# Side-chain requirements of a nanobody against a Moraxella immunity protein

The site on the Immunity protein 63 domain-containing protein from Moraxella osloensis poses a mixed chemical problem. Its helices present aromatic and aliphatic side chains alongside acids and bases, so a binder must cover nonpolar surface without leaving buried charges unpaired.

Target sequence: MMLTFDDIQNQIYQFGKILNIPIENLKIYNAQQIDGTPFISIIGDEYHYISMERGQILSENRAKDIDELLYWIMKDILWQEASDFELKNRRPNQDFRRLFFAKQLELMGKINSLWELKRQNEIINILSVAPYNDDI

Starting nanobody: QVKLQESGGGLVQPGESLTLSCAVSVRISGSLLMGWYRQAPGKQREMVASIDMFGYEHYLDSVKGRFTVSRDNTKNTVKLQMNSLKPEDTAIYYCNALLDRPGLNKNYWGQGTQVTVSS

Predicted structure:
């Protein structure tokens, strides 16, 4: 069963309420944004999550499952939330990614434990190619 | 498809300067790390300079004070200013970006540009 754009926006607002994220940081889009912010297109039985710049598609994720789309949207929102948190709470002599990733996992876990696990696996992969470096 | 394209390499004399540039086909404001690696013949690829998403720079000890990495989010470019070049800096220089976006959570590499400092 396909959700509408408004249904998706309302679901994101509900997640944001649980996480105490200001509503202005929860807005999603259904059309190309000038700054390259991803937008949603619902085509047939698929959800598309698209990033474009200067008329060029930079990334396009496609799924029939609303759970996948919601994950992608929340990952991007929580990327910004974790970035803001890390910058305000930065610890000396520590790779910024330690607090950044930990915050993403904390927030994901409050809304969906399977998303938390999925993000953890993504982080493991990132660290396998770029391990933490605390020699800052 | 993410594409990184280096330019600015060449042959120079010791003490001279070069600026390497890397054009990136995706928005770089969301990347975790960007930077430059180099590989001399018979040696392993080594990190030369990197810049994180907050603008913090990291450098290989042997280039610190001579090289400067920078990024321009409006032009989607990363640059390496290389001053006081030495023969030991001779290598192929590669641009690198570590992305963390839906479907794009990997390391991406350019094709490399040759820098040769005559001995």
């Amino acid at each position: 069963m396909m959700l509408t754009f408004d249904d998706i926006q309302n679901q994101i607002y509900q997640f944001g309420k649980i996480l105490n994220i200001p509503i202005e940081n929860l807005k999603i889009y259904n059309a190309q944004q000038i700054d390259g912010t991803p937008f949603i297109s619902i085509i047939g039985d698929e959800y598309h999550y698209i990033s474009m710049e200067r008329g060029q598609i930079l990334s396009e994720n496609r799924a029939k499952d609303i759970d996948e789309l919601l994950y992608w949207i929340m990952k991007d929102i929580l990327w910004q939330e974790a970035s803001d948190f890390e910058l305000k709470n930065r610890r000396p002599n520590q790779d910024f990614r330690r607090l950044f990733f930990a915050k993403q996992l904390e927030l994901m876990g409050k809304i969906n434990s399977l998303w938390e696990l999925k993000r953890q696996n993504e982080i493991i992969n990132i660290l396998s190619v770029a391990p933490y470096n605390d020699d800052i | 498809q993410v594409k990184l394209q280096e330019s600015g390499g060449g042959l120079v004399q010791p003490g001279e300067s070069l600026t390497l540039s890397c054009a990136v086909s995706v928005r770089i404001s969301g990347s975790l790390l960007m930077g430059w690696y180099r590989q001399a013949p018979g040696k392993q690829r080594e990190m030369v300079a990197s810049i994180d998403m907050f603008g913090y720079e990291h450098y290989l000890d042997s280039v610190k004070g001579r090289f400067t990495v920078s990024r321009d989010n409006t032009k989607n470019t990363v640059k390496l200013q290389m001053n006081s070049l030495k023969p030991e800096d001779t290598a192929i220089y590669y641009c690198n970006a570590l992305l963390d976006r839906p479907g794009l959570n990997k390391n991406y590499w350019g094709q490399g540009t040759q820098v040769t400092v005559s001995s």

Nothing here is measured in a laboratory: a prediction model supplies both the structures and the verdict on each effect. Residues are numbered sequentially along each chain. All substitutions are in the binder, and each trial modifies, and is compared with, the best design so far, called the reference.

## Trial 1

Changing isoleucine 28 to leucine, glycine 30 to tyrosine and leucine 33 to phenylalanine, all in CDR1, is predicted to be tolerated, without clear gain. Tyr30 packs against target Trp79 and Phe33 against target Phe96 and Arg97, while position 28 still makes no stable contact. Lost packing at binder Val26 and Pro102 may offset these additions. The reference is unchanged.

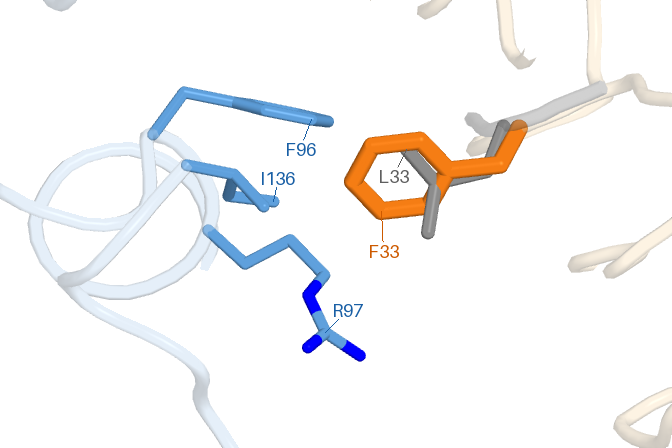
Leucine 33 to phenylalanine near target Phe96, Arg97 and Ile136, with the old side chain gray, the new one orange and target residues blue. Throughout, dashed lines are the polar contacts of just the one model drawn; the text follows the consensus of the predictions, so the two can differ.

## Trial 2

With aspartate 52 to methionine and phenylalanine 54 to methionine in CDR2, and proline 102 to threonine in CDR3, the design scores below the reference. Met52 still meets target Phe96, but Met54 loses the ring's contacts with target Leu87 and Phe96. Thr102 gains a hydrogen bond to target Asp76, while binder Asp100 loses its salt bridge to target Lys75. Either loss could matter, and nothing is kept.

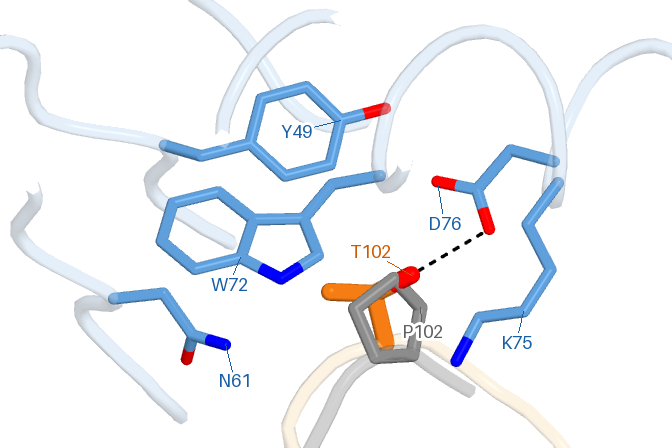
Proline 102 to threonine near target Tyr49, Trp72 and Asp76.

## Trial 3

Glycine 30 to asparagine, leucine 32 to valine and glycine 103 to arginine make binding far less likely, by the model. No reliable complex is predicted, so only the old contacts offer clues. Binder Leu32 lies against target Phe96, Phe100 and Phe101, which a shorter valine may fail to reach, although either glycine replacement could also interfere. All three are discarded.

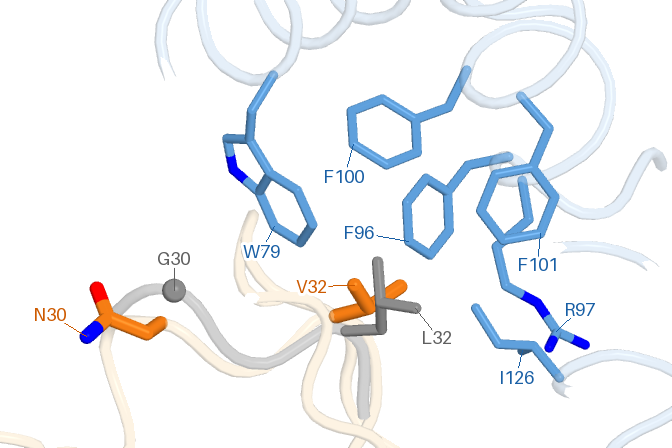
Leucine 32 to valine and glycine 30 to asparagine near target Trp79, Phe96, Phe100 and Phe101.

## Trial 4

Aspartate 52 to glutamine alone is predicted to be severely damaging and is rejected. The model can no longer place the binder with confidence. Binder Asp52 only packs against target Phe96, which hardly explains so large an effect; its short length or its charge may help organize CDR2.

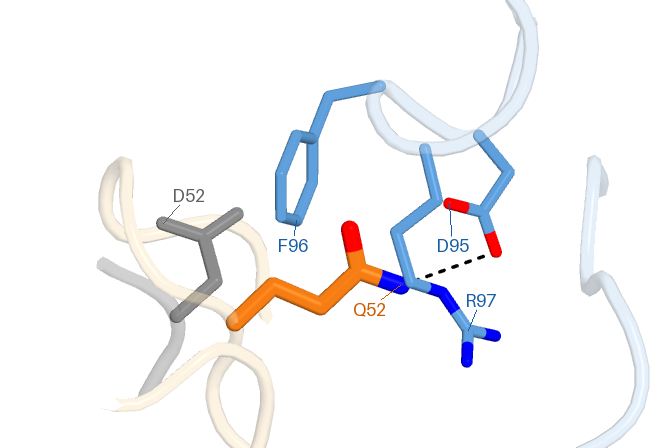
Aspartate 52 to glutamine near target Asp95, Phe96 and Arg97.

## Trial 5

A CDR3 variant combining leucine 98 to isoleucine, aspartate 100 to glutamate and glycine 103 to arginine scores far below the reference and is dropped. Its placement is uncertain. In the reference, binder Leu98 covers target Ile126, and binder Asp100 bridges target Lys75 and Arg119. Glutamate preserves charge but may overshoot these partners. Alternatively, Arg103, shared with trial 3, may crowd the loop.

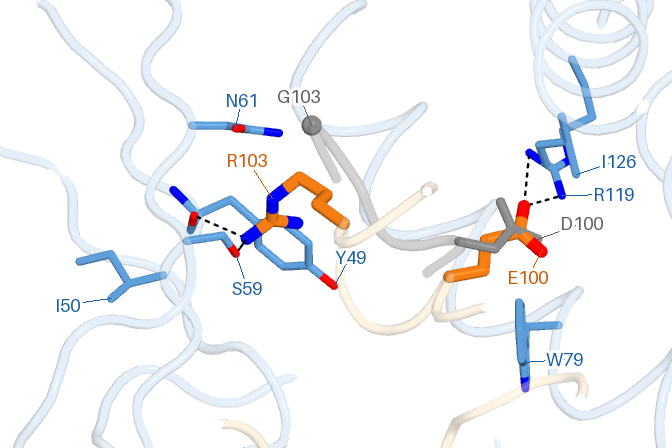
Aspartate 100 to glutamate and glycine 103 to arginine near target Asn61, Trp79 and Arg119.

## Trial 6

Glycine 30 to tyrosine, leucine 33 to phenylalanine and asparagine 105 to glutamine are together predicted to be advantageous, giving a new reference. Tyr30 only grazes target Trp79, but Phe33 packs against target Phe96, Arg97 and Ile136. In CDR3, Asn105 scarcely reached target Glu122, whereas the longer Gln105 lies against both it and Ile126. Trial 1 suggests that glutamine makes the difference, although that comparison also involves position 28.

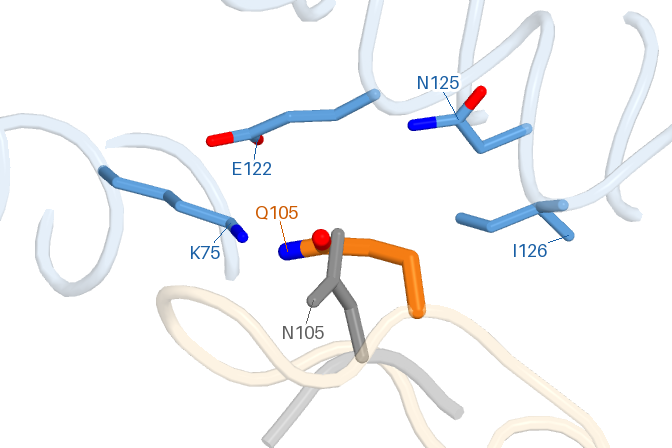
Asparagine 105 to glutamine near target Glu122, Asn125 and Ile126.

## Trial 7

After phenylalanine 33 to tyrosine, methionine 53 to alanine and leucine 98 to asparagine, the model finds binding much less likely, and the reference stands. No dependable arrangement emerges. Binder Met53 had covered target Trp79, Phe96 and Phe100, and binder Leu98 target Ile126 and Ala130. Shortening one and making the other polar plausibly weakens both patches, while Tyr33 adds a hydroxyl that may lack a partner.

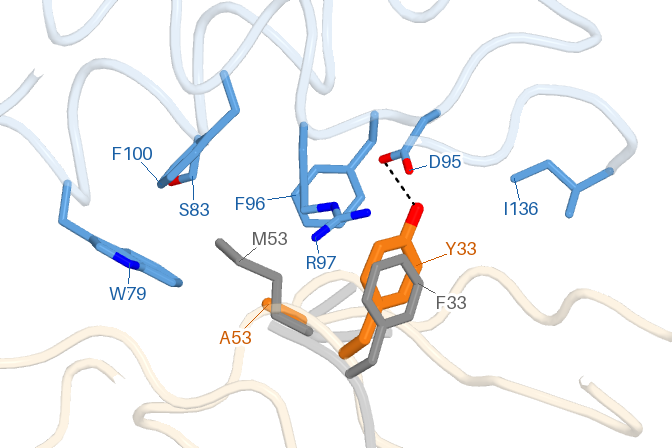
Phenylalanine 33 to tyrosine and methionine 53 to alanine near target Trp79, Phe96, Arg97 and Phe100.

## Trial 8

The combination of arginine 27 to histidine, aspartate 52 to tyrosine and phenylalanine 54 to valine scores far below the reference and is set aside. The binding geometry is unresolved. Histidine is poorly suited to replace binder Arg27's salt bridge with target Glu53, and valine is small for a surface spanning target Ser83, Glu86, Leu87, Arg90 and Phe96. Given trial 4, replacing Asp52 might suffice.

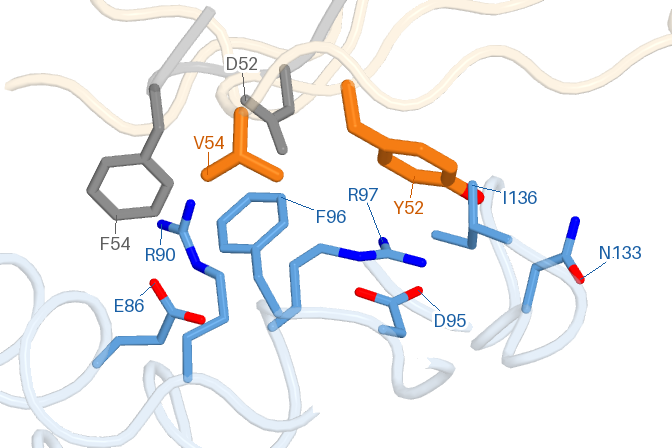
Phenylalanine 54 to valine and aspartate 52 to tyrosine near target Glu86, Arg90 and Phe96.

## Trial 9

By itself, leucine 32 to asparagine is predicted to be highly damaging, so leucine stays. The variant yields no trustworthy complex. Binder Leu32 sits among target Trp79, Phe96, Phe100, Phe101 and Ile126, where an amide of similar size would probably shed water without finding replacement hydrogen bonds.

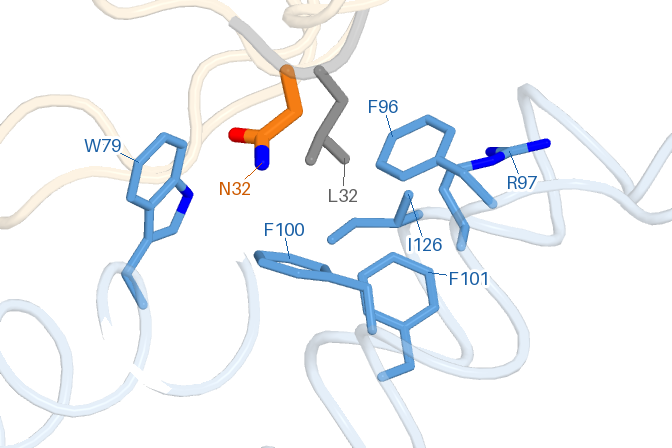
Leucine 32 to asparagine near target Trp79, Phe96, Phe100, Phe101 and Ile126.

## Trial 10

Serine 31 to alanine, glutamate 57 to threonine and arginine 101 to proline score above the reference and are all carried forward. Binder positions 31 and 57 make no stable contact before or after. Arg101's hydrogen bond to target Ser59 gives way to backbone hydrogen bonds from binder Pro101 and Asp100 to target Lys75, and binder Tyr30 now bonds to target Asp76. Proline may hold CDR3 in a suitable shape, though its contribution is not isolated.

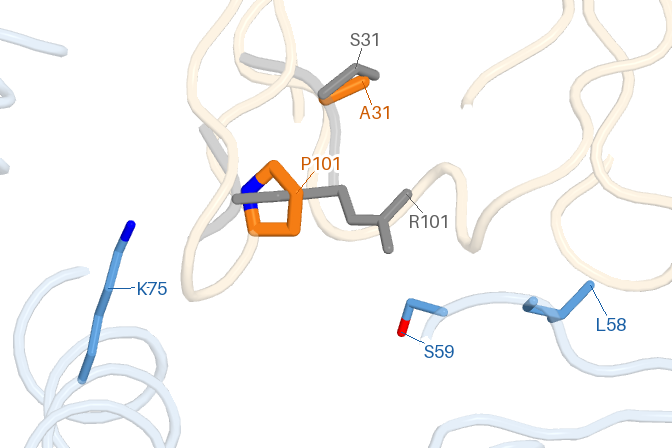
Arginine 101 to proline and serine 31 to alanine near target Leu58, Ser59 and Lys75.

## Trial 11

Aspartate 100 to asparagine, proline 102 to glutamate and glycine 103 to aspartate leave the design far less likely to bind, by the model, and are not retained. The predicted docking becomes unreliable. Neutral Asn100 cannot form salt bridges with target Lys75 and Arg119, and the new acids alter a turn where binder Pro102 had rested on target Trp72.

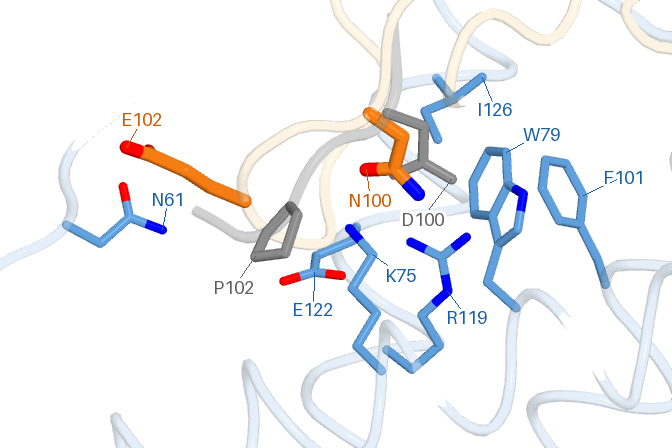
Proline 102 to glutamate and aspartate 100 to asparagine, laid onto the earlier design's pose, near target Asn61, Lys75 and Arg119.

## Trial 12

Phenylalanine 33 to leucine, aspartate 52 to leucine and leucine 98 to aspartate together score far below the reference, which is kept. The model settles on no convincing complex. Asp98 would bring charge to the nonpolar target residues Ile126 and Ala130, but the loss of binder Asp52 and of the ring against target Phe96 and Arg97 confounds this reading.

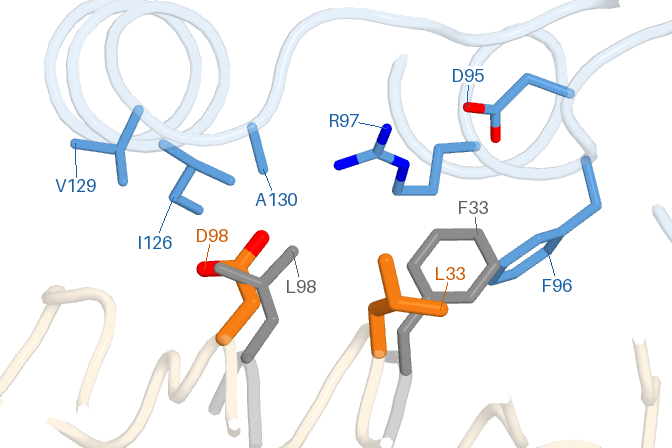
Leucine 98 to aspartate and phenylalanine 33 to leucine near target Phe96, Arg97, Ile126 and Ala130.

## Trial 13

Three reversions, phenylalanine 33 to leucine, proline 101 to arginine and glutamine 105 to asparagine, are predicted to be strongly damaging and are not adopted. Leu33 and Asn105 make only marginal contact where their predecessors packed. Arg101 gains a salt bridge to target Asp76, but this position's backbone bond to target Lys75 disappears, as does binder Tyr30's bond to Asp76. The new ion pair apparently cannot compensate.

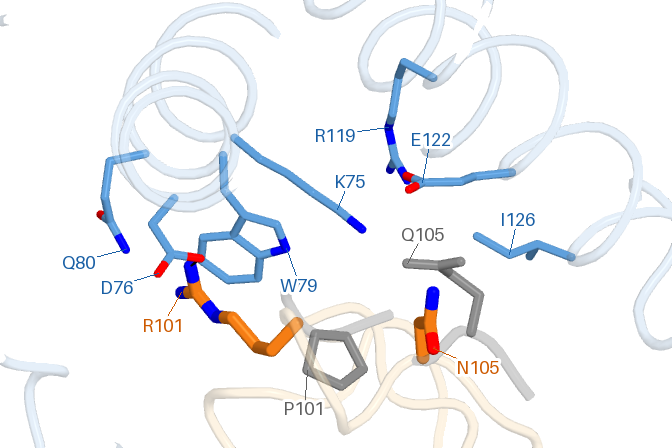
Glutamine 105 to asparagine and proline 101 to arginine near target Lys75, Asp76, Glu122 and Ile126.

## Trial 14

Lysine 106 to glycine, in CDR3, makes binding more likely, by the model, and this design becomes the reference. Neither residue contacts the target steadily, so the effect is presumably indirect, through backbone freedom or charge removal. Elsewhere, binder Arg27 gains a hydrogen bond to the backbone of target Asp35, and the binder's framework Asn76 gains one to target Glu53.

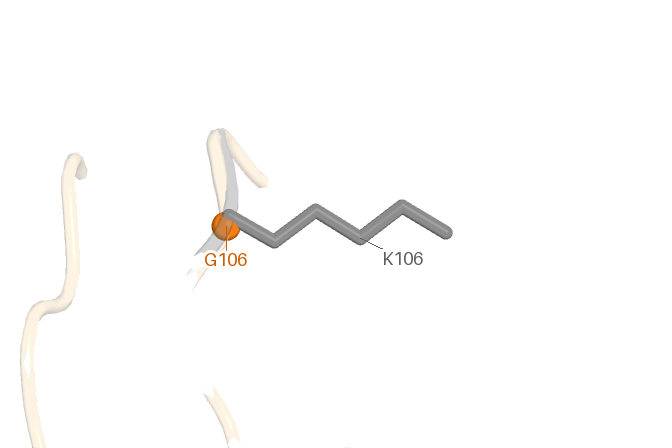
Lysine 106 to glycine, with no target residue close enough to be drawn.

## Trial 15

With phenylalanine 54 to leucine, proline 101 to aspartate and asparagine 107 to phenylalanine, the design scores far below the reference and is discarded. Phe107 adds packing against target Val129 and Ala130, but Leu54 loses target Leu87 and Arg90, and Asp101 lacks the backbone bond to target Lys75. Binder Arg27 also leaves the backbone of target Asp35 and Gly36, pairing with target Asp76. These losses seem to outweigh the gains.

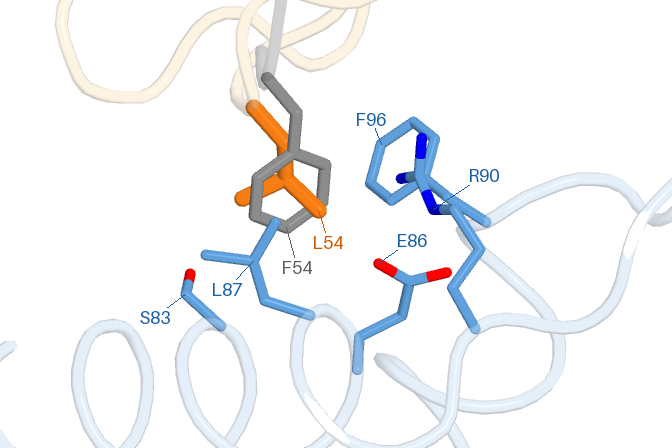
Phenylalanine 54 to leucine near target Ser83, Glu86, Leu87, Arg90 and Phe96.

## What the target wants from a binder

The best design comes from trial 14 and scores far above the start, with a confidently predicted interface. It carries Tyr30, Ala31, Phe33, Thr57, Pro101, Gln105 and Gly106.

Final sequence: QVKLQESGGGLVQPGESLTLSCAVSVRISYALFMGWYRQAPGKQREMVASIDMFGYTHYLDSVKGRFTVSRDNTKNTVKLQMNSLKPEDTAIYYCNALLDPPGLQGNYWGQGTQVTVSS

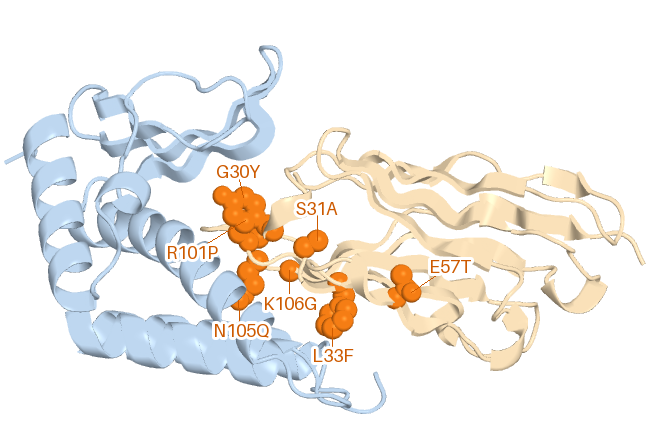
The final complex, with the target pale blue, the binder pale orange and side chains that differ from the start as orange spheres.

The predictions favor nonpolar coverage of the target's aromatic cluster, Trp79, Phe96, Phe100 and Phe101, by binder Leu32 and Met53, flanked by rings at 33 and 54. Binder Leu98 and the long amide of Gln105 cover target Ile126. Around this core, they favor binder Asp100 between target Lys75 and Arg119, Arg27 against the target backbone at Asp35 and Gly36, and Tyr30 at target Asp76. The preferred CDR3 has prolines at 101 and 102 and glycines at 103 and 106.

Single substitutions give the firmest predicted evidence: keep binder Leu32 and Asp52, and prefer glycine to lysine at 106. Grouped substitutions argue more tentatively against smaller side chains at 53 and 54, polar ones at 98, charged ones at 103, and any change to the length or charge of Asp100.